# Fitting an antibody to a YCII-related protein

How can an antibody cover exposed methionine and leucine side chains while also satisfying the carboxylates, amides and histidines beside them? That is the problem posed by this site on a YCII-related domain-containing protein from Chloroflexota.

Target: MGSFSEVPLPDFIYLIHPLREGFFENPTEEENTAMEEHFQYLKTGMHTGQVVLAGPCLDDTFGLVVFQAQDETSAHAFMMEDPSIQKNVMMAELHPFRISLLGTR

Starting antibody Fv: VH: EVQLVQSGAEVKKPGESLRISCKGSGYDFTAFYIEWVRQMPGKGLEWMGDIFPRNSNINYSPSFQGHVTISADKSISTAYLQWSSLKASDTAMYYCARDDFKIPRALAYWGQGTLVTVSS VL: DIVMTQTPLSLPVTPGEPASISCKSSQSLFVKWKNKNLLTWYLQKPGQSPQLLIYWASKRFSGVPDRFSGSGSGTDFTLKISRVEAEDVGVYYCQNSFERPLTFGQGTKLEIK

Backbone model:
Amino acid sequence: MGSFSEVPLPDFIYLIHPLREGFFENPTEEENTAMEEHFQYLKTGMHTGQVVLAGPCLDDTFGLVVFQAQDETSAHAFMMEDPSIQKNVMMAELHPFRISLLGTR
Amino acid sequence: EVQLVQSGAEVKKPGESLRISCKGSGYDFTAFYIEWVRQMPGKGLEWMGDIFPRNSNINYSPSFQGHVTISADKSISTAYLQWSSLKASDTAMYYCARDDFKIPRALAYWGQGTLVTVSS
Amino acid sequence: DIVMTQTPLSLPVTPGEPASISCKSSQSLFVKWKNKNLLTWYLQKPGQSPQLLIYWASKRFSGVPDRFSGSGSGTDFTLKISRVEAEDVGVYYCQNSFERPLTFGQGTKLEIK
């Protein structure tokens, strides 16, 4: 079954931040493991084309994931499958987004 | 509309096995955790654990780890709670619940409950 | 595990009078990043499943009458009913929405006297 539309998938972002005070200063081994799994999750998403951009604010304000999904429910599922969120290391919030400008590096 | 419909009441004897179910409808079942909550007769609510059906991530309360099994069959939008050997102390009302889309871990949608009675 | 402690456990009230329920957590439920307290209140009416009343300590869920209000921060939270009605009878629970296990308070049984 094919689609008659070649409309690009909608963009979304999710922001993450640690739940625990002291995470940045003294992460636990469990937290470090969860963040390694988080990195691999996003790396896989990058390879499949679902993740466009990801990285932390260097001032610890939040981490950002820019990605594509079919709809807000699918975007929610993608966010909630992130190991850092499933293991309760990071809390997250999802926002619909539009990539209006994207540069090259 | 989001609905969680649970299997009917059960009367069992100690030592018997049991699996109760929670069927979600009106939403993408795989995109949300299903939470299990026990309420013993005359007592308060106790969180038992949850499952994210999309990838079968399961989390247990320490009080219930090893005592129950949580699972899901996403092809039929159903989560399960299962005992291999029931005890009289398992007599309780069991609820499934789901959080609100925008309010994580705030349980906005509840099943009607499954009463499990275990007696000799 | 975060321990949630409610007081009182039994609360007889005359219709039309206010009611107040305290919930204390063994650790802070405040998330600085979002400036929110991840504390949830439920009502379980007799013979019914629990229903969500208040989230983030102070926000009313859809359809909840404005006589219900929540307040508090950190480890100390309060649910208030400005004028109790007969339909408000049941057991009130606070819940830790901060982290697993998602622990509940013991419950406060509100009764008409």
């Amino acid at each position: 079954m094919g689609s008659f539309s070649e409309v690009p998938l909608p963009d979304f972002i999710y922001l993450i931040h640690p739940l625990r005070e002291g995470f940045f200063e003294n992460p636990t081994e469990e937290e470090n493991t969860a963040m390694e799994e988080h990195f691999q999750y996003l790396k896989t998403g990058m390879h499949t084309g679902q993740v466009v951009l990801a990285g932390p604010c260097l001032d610890d304000t939040f981490g950002l994931v820019v990605f594509q999904a079919q709809d807000e429910t699918s975007a929610h599922a993608f966010m909630m499958e992130d190991p850092s969120i499933q293991k309760n290391v990071m809390m997250a919030e999802l926002h619909p987004f539009r990539i209006s400008l994207l540069g090259t590096r | 509309e989001v609905q969680l419909v649970q299997s009917g009441a059960e009367v069992k004897k100690p030592g018997e096995s049991l699996r109760i179910s929670c069927k979600g409808s009106g939403y993408d079942f795989t995109a949300f955790y299903i939470e299990w909550v026990r309420q013993m007769p005359g007592k308060g609510l106790e969180w038992m654990g949850d499952i994210f059906p999309r990838n079968s991530n399961i989390n247990y309360s320490p009080s219930f780890q090893g005592h129950v099994t949580i699972s899901a069959d996403k092809s039929i939008s159903t989560a399960y709670l299962q005992w291999s050997s029931l005890k009289a102390s398992d007599t309780a009302m069991y609820y499934c619940a789901r959080d609100d889309f925008k309010i994580p871990r705030a349980l906005a949608y509840w099943g009607q409950g499954t009463l499990v009675t275990v007696s000799s | 595990d975060i321990v949630m402690t409610q007081t009182p456990l039994s609360l007889p009230v005359t219709p039309g009078e206010p009611a107040s329920i305290s919930c204390k957590s063994s650790q802070s439920l405040f998330v600085k990043w979002k400036n929110k307290n991840l504390l949830t209140w439920y009502l379980q009416k007799p013979g019914q499943s629990p229903q969500l009343l208040i989230y983030w300590a102070s926000k009313r869920f859809s359809g909840v009458p404005d006589r219900f209000s929540g307040s508090g921060s950190g480890t100390d939270f309060t649910l208030k009913i400005s004028r109790v009605e007969a339909e408000d009878v049941g057991v009130y629970y606070c819940q830790n929405s901060f982290e697993r296990p998602l622990t509940f308070g013991q419950g406060t049984k509100l009764e008409i006297k």

All structures here, and the binding verdicts drawn from them, are computed rather than measured. Numbering is sequential along each chain. Antibody residues are marked heavy or light, and unmarked residues belong to the target. Each round makes replacements in the template, the best design so far.

## Round 1: heavy N55H and N57K

Do these CDR-H2 replacements leave predicted affinity intact?

Prediction: No, it drops sharply. Heavy N55 lies against E81 and hydrogen-bonds to Q86, which heavy N57 also touches. The variant cannot be placed reliably, perhaps because small amides suit this polar patch better.

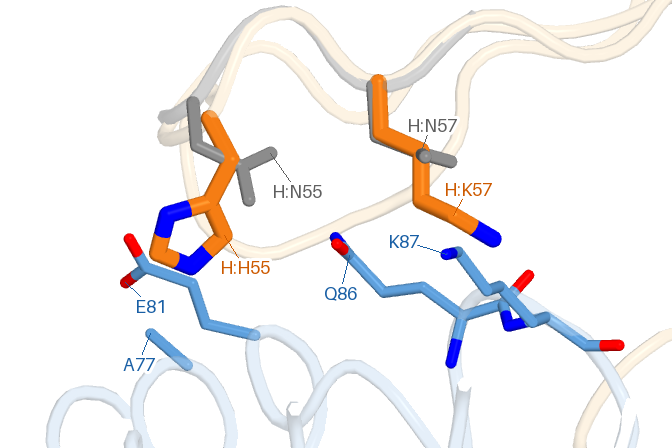
Heavy N55H and N57K are laid onto the earlier pose near E81 and Q86, with old side chains gray, new ones orange and target residues blue. In every panel, a dashed line is a polar contact in that particular model; the discussion ignores those that don't recur across predictions.

## Round 2: heavy N59Q, light W33F

Is this variant likely to gain or lose affinity?

Prediction: Likely to lose a great deal. Light W33 covers a patch including L15, H17 and M91 and hydrogen-bonds to the T61 backbone, while heavy N59 grazes Q86. No dependable complex emerges to show which replacement is responsible.

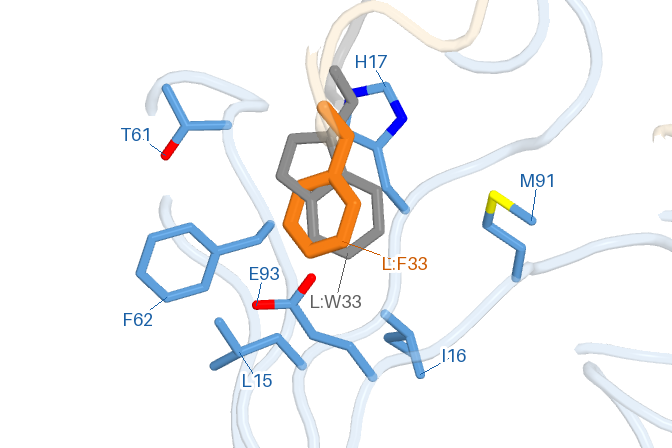
Light W33F is shown beside L15, H17, T61 and M91.

## Round 3: light W33Q and E99K

Should this variant be expected to bind worse than the template?

Prediction: No, it should bind better, and it becomes the template. Light Q33 trades tryptophan's broad coverage for contact with H17 and P18 and a hydrogen bond to the D60 backbone. Light K99 rests against N88, which glutamate only brushes, and light K34 reaches H17. Either replacement could supply the gain.

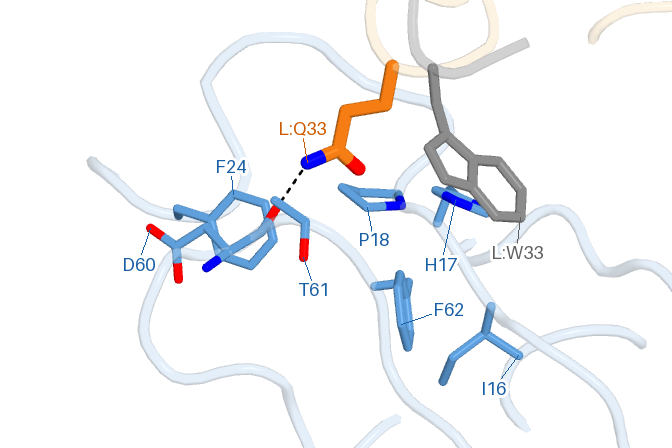
Light W33Q is shown beside H17, P18 and D60.

## Round 4: heavy F32L, Y33L and R54Y

Is the computed effect on affinity enhancing, neutral or detrimental?

Prediction: Strongly detrimental. In the template, heavy F32 meets H76, heavy Y33 covers M80 and hydrogen-bonds to Q86, and heavy R54 forms a salt bridge with E81. The variant has no trustworthy pose, with the lost charge one plausible cause.

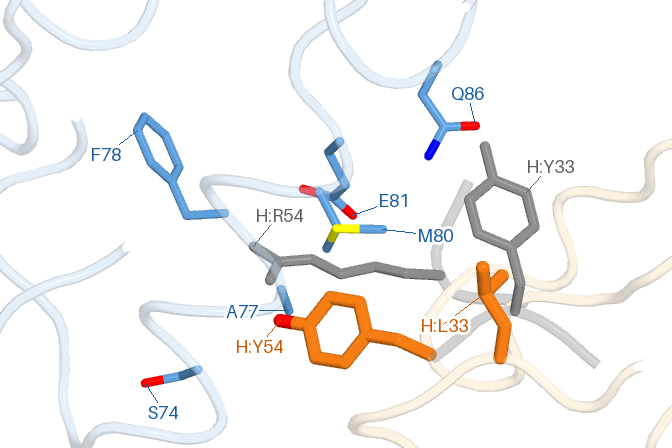
Heavy R54Y and Y33L appear near M80, E81 and Q86.

## Round 5: heavy F52L and R105D

Would you expect these replacements to make a stronger or weaker binder?

Prediction: Much weaker. Heavy F52 spans A77, M80 and E81, and heavy R105 hydrogen-bonds to N88. Removing the ring or reversing the charge could disrupt these contacts, but the variant's placement is too uncertain to tell.

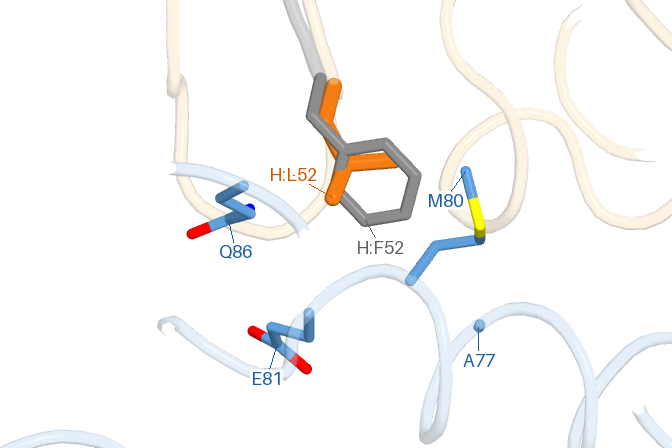
Heavy F52L appears near A77, M80 and E81.

## Round 6: heavy A31S and N57L, light L38F

Does predicted affinity survive these replacements?

Prediction: No, it falls steeply. Heavy A31 sits against A77, heavy N57 against Q86 and light L38 against M91. Altered polarity or added bulk may spoil the fit, though no reliable structure separates these possibilities.

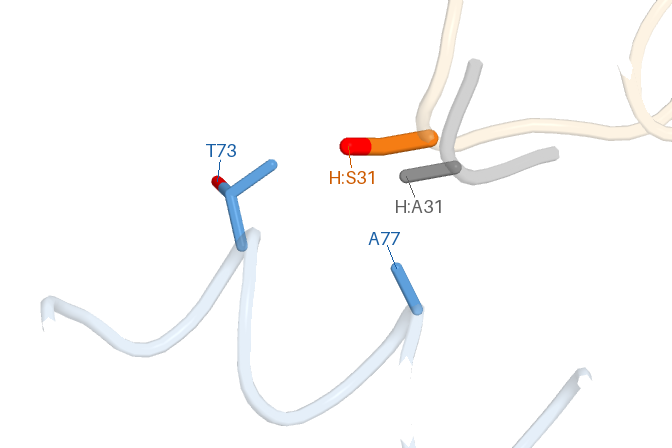
Heavy A31S is shown with T73 and A77.

## Round 7: light F30R and V31P

Is a gain or loss of affinity more likely from these CDR-L1 replacements?

Prediction: A loss. Light P31 keeps valine's contact with M91, while light R30 gives up a glancing touch on L19. Elsewhere, light K36 gains a salt bridge to E93, and heavy N59 replaces heavy R105 in hydrogen-bonding to N88. These mixed changes do not clearly explain the decline.

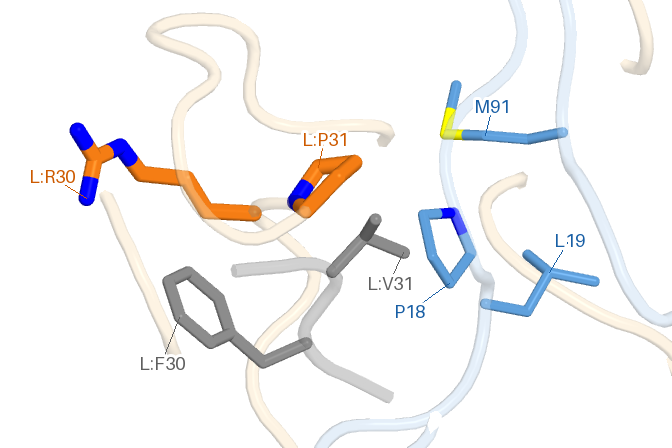
Light V31P and F30R are shown with P18, L19 and M91.

## Round 8: heavy F52R and F101Y, light V31Q

Should we expect poorer binding than the template's?

Prediction: Yes, far poorer. Heavy F52 lies over A77, M80 and E81, heavy F101 over E72 and H76, and light V31 on M91. Each replacement adds polarity at a packing contact, which may be why no convincing complex forms.

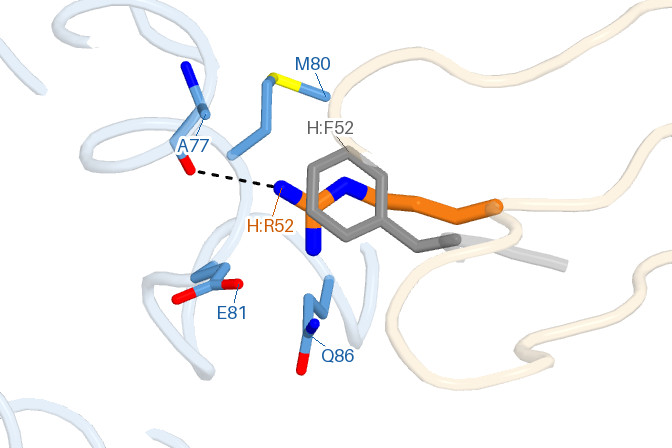
Heavy F52R appears beside A77, M80 and E81.

## Round 9: heavy Y33R and N59D, light F98I

How would you classify the modelled effect on affinity?

Prediction: Detrimental. Heavy R33 still touches M80 but lacks tyrosine's hydrogen bond to Q86, and heavy D59 loses a faint Q86 contact. Light I98 only skims L19, where phenylalanine packs. New hydrogen bonds from light R100 to I85 and N88 apparently fail to compensate.

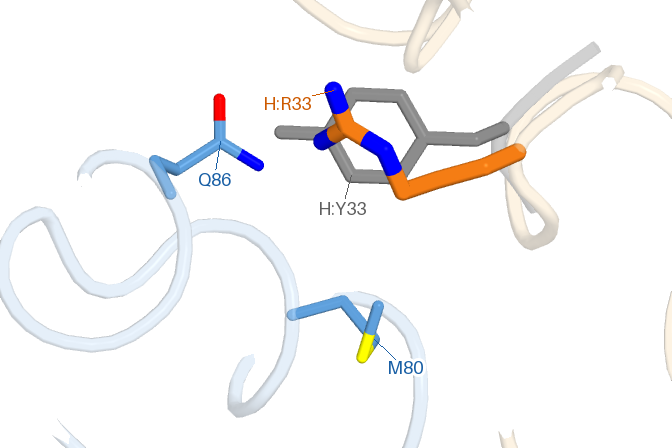
Heavy Y33R appears beside M80 and Q86.

## Round 10: heavy R54M, light L38V

Would you predict a stronger or weaker binder?

Prediction: Much weaker. Heavy M54 preserves packing against A77 and E81, but a neutral side chain cannot keep arginine's salt bridge. Light V38 still meets M91. The missing charge is the likelier cause, although it is not tested alone.

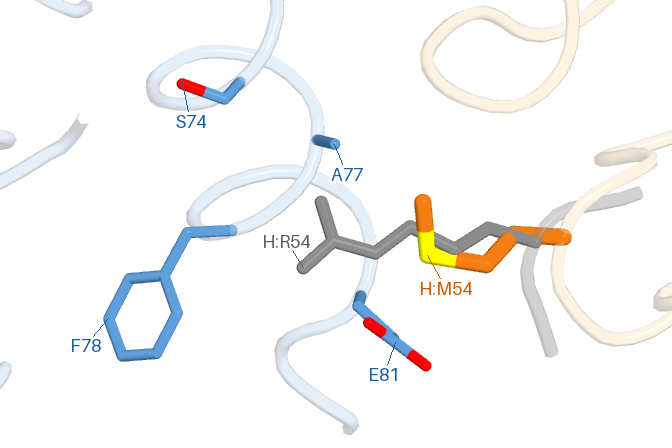
Heavy R54M is shown near A77 and E81.

## Round 11: heavy R54K and A106L

Do these replacements leave computed affinity unchanged?

Prediction: No, it increases, and this variant becomes the template. Heavy K54 gives up arginine's A77 contact but retains the E81 salt bridge. Heavy position 106 has no lasting target contact before or after. Heavy A31 and F32 replace heavy D28 against T73, and heavy D99 gains a hydrogen bond to H76, so the benefit may be indirect.

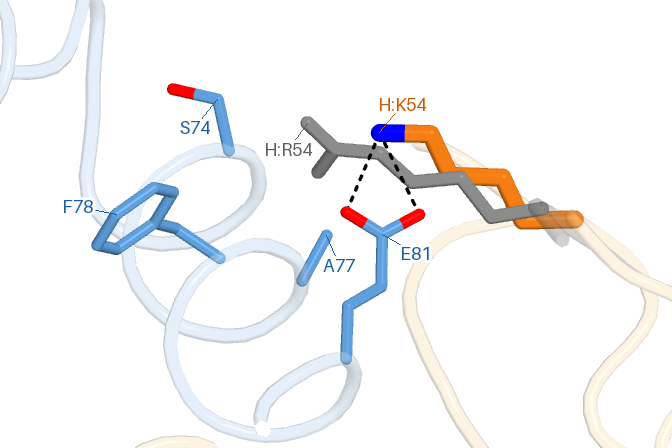
Heavy R54K is shown near A77 and E81.

## Round 12: heavy Y33H, D99Y and F101L

Is affinity likely to rise or fall?

Prediction: Likely to fall greatly. Heavy Y99 loses aspartate's hydrogen bond to H76 and hardly reaches M80. Heavy H33 stays on M80 with a smaller ring. Heavy L101 keeps E72 and its backbone hydrogen bond to H76, but leaves L94. No single replacement can be blamed.

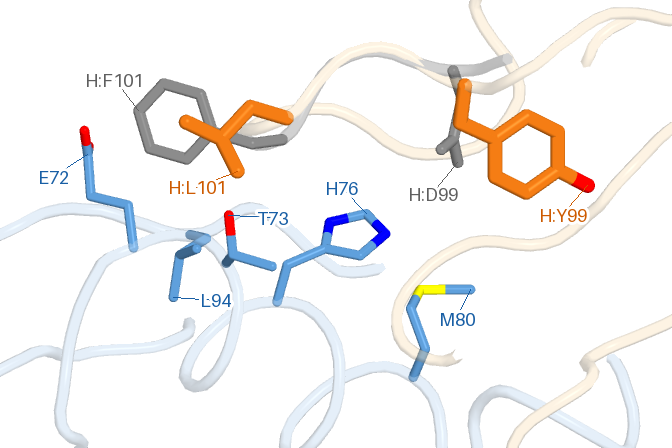
Heavy F101L and D99Y appear with E72, H76, M80 and L94.

## Round 13: heavy F32L, light K99H

Is this variant expected to bind worse than the template?

Prediction: Yes, far worse. Heavy L32 keeps H76 but loses T73, while the heavy D99 bond to H76 and the CDR-H3 contacts with L94 disappear. Light H99 turns a marginal N88 contact into a hydrogen bond. As in round 4, the loss may partly reflect the missing heavy F32 ring.

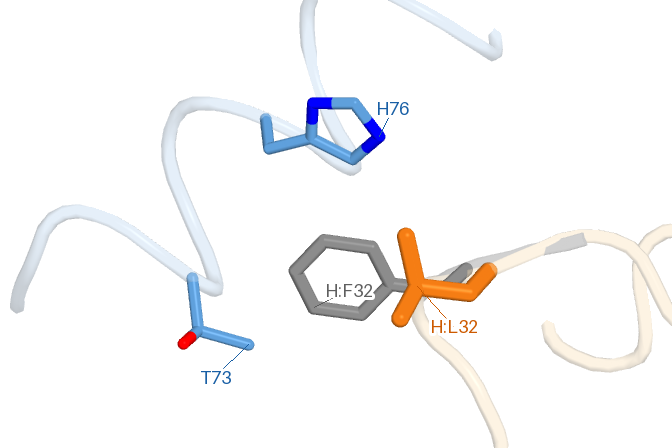
Heavy F32L appears with T73 and H76.

## Round 14: heavy P104R, light K99R

Are these replacements enhancing, neutral or detrimental to predicted affinity?

Prediction: Severely detrimental. Heavy P104 rests on M79 and M80, whereas arginine contacts M80 and I85. Light R99 meets N88 more fully than lysine, but heavy D99 loses its H76 bond. Proline's rigid, nonpolar ring may better suit the methionines and the loop's shape.

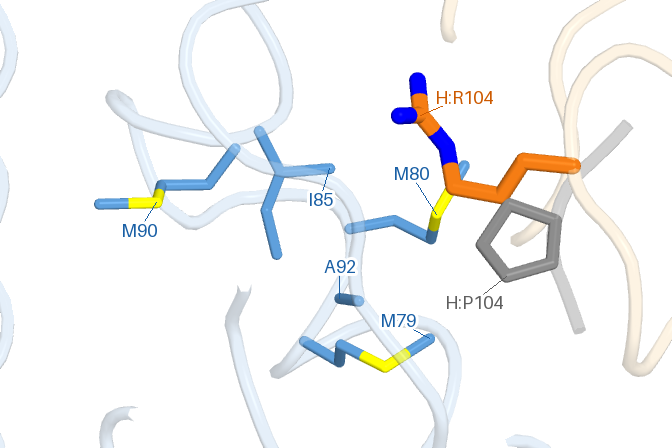
Heavy P104R is shown beside M79, M80 and I85.

## Round 15: heavy F101L and L106A, light Q33W

With these replacements, would you call the modelled binder stronger or weaker?

Prediction: Stronger, and it becomes the template. The pose shifts, and light W33 covers L15, H17, M91 and E93, where glutamine meets H17, P18 and F24. Heavy L101 lies against E72 and H76 and leaves L94, while heavy position 106 still lacks a steady contact. Heavy N55 and N57 regain E81 and Q86, and light K34 hydrogen-bonds to the A92 backbone. Broader nonpolar coverage may help, but the credit belongs to the combination.

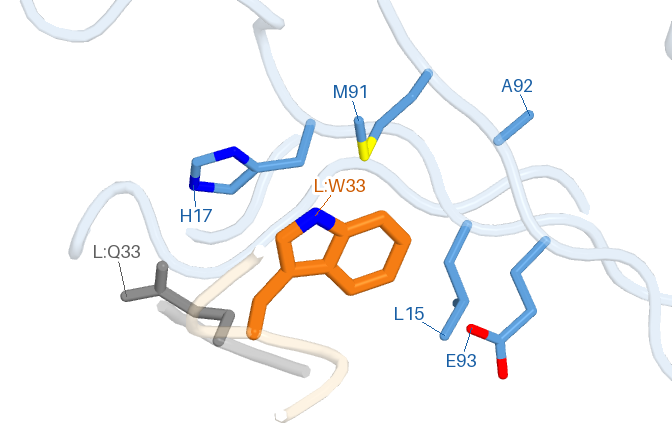
Light Q33W is shown near L15, H17, M91 and E93, with the old binder laid onto the new pose.

## Round 16: heavy Y33W and N57D

Does predicted affinity hold with these replacements?

Prediction: No, it drops sharply. Heavy Y33 covers M80 and hydrogen-bonds to Q86, which heavy N57 also contacts. Tryptophan is bulkier and lacks the hydroxyl, and aspartate adds charge. Either could explain why the variant finds no reliable pose.

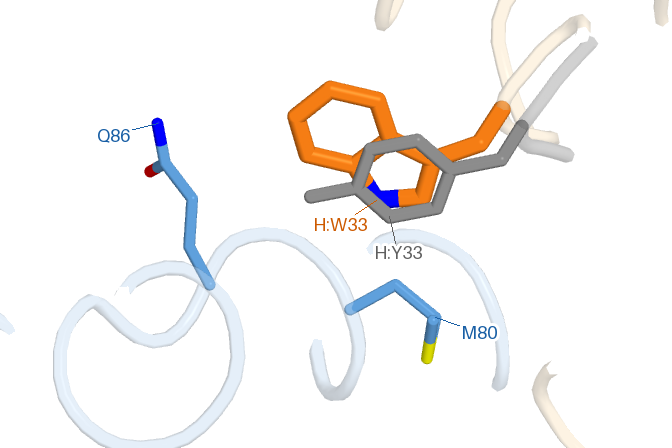
Heavy Y33W is shown near M80 and Q86.

## The design with heavy R54K and F101L, light E99K

The round 15 design is the best overall, with far better predicted binding than the start. Light W33 and heavy A106 have returned to their original identities, leaving three net replacements.

Final design: VH: EVQLVQSGAEVKKPGESLRISCKGSGYDFTAFYIEWVRQMPGKGLEWMGDIFPKNSNINYSPSFQGHVTISADKSISTAYLQWSSLKASDTAMYYCARDDLKIPRALAYWGQGTLVTVSS VL: DIVMTQTPLSLPVTPGEPASISCKSSQSLFVKWKNKNLLTWYLQKPGQSPQLLIYWASKRFSGVPDRFSGSGSGTDFTLKISRVEAEDVGVYYCQNSFKRPLTFGQGTKLEIK

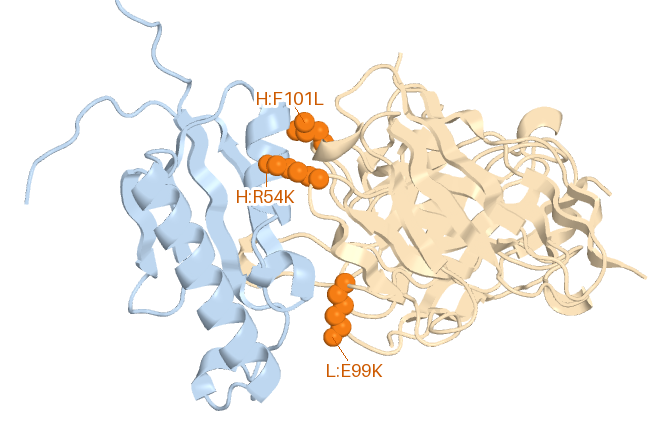
The final complex shows the target in pale blue and the antibody in pale orange, with side chains that differ from the start as orange spheres.

## What this target wants from a binder

Along the target's helices, the predictions favor aromatic packing: heavy F32 on H76, heavy Y33 on M80, and heavy F52 across A77, M80 and E81. They also favor a positive charge at heavy 54 facing E81, with the heavy Y33 hydroxyl and small amides at heavy 55 and 57 around Q86. Heavy 101 can be leucine in a suitable combination.

Across the strands and neighboring loops, the favored design places nonpolar light V31, W33 and F98 around M91, pairs light K34 with E93, and has lysine at light 99. Light 33 depends on context, since glutamine and tryptophan each appear in an improvement.

The predictions argue against neutralizing heavy 54, replacing the rings at heavy 32, 33 or 52, charging the Q86 patch, or exchanging heavy P104 for arginine. Each warning is an inference, because every round changes several residues together.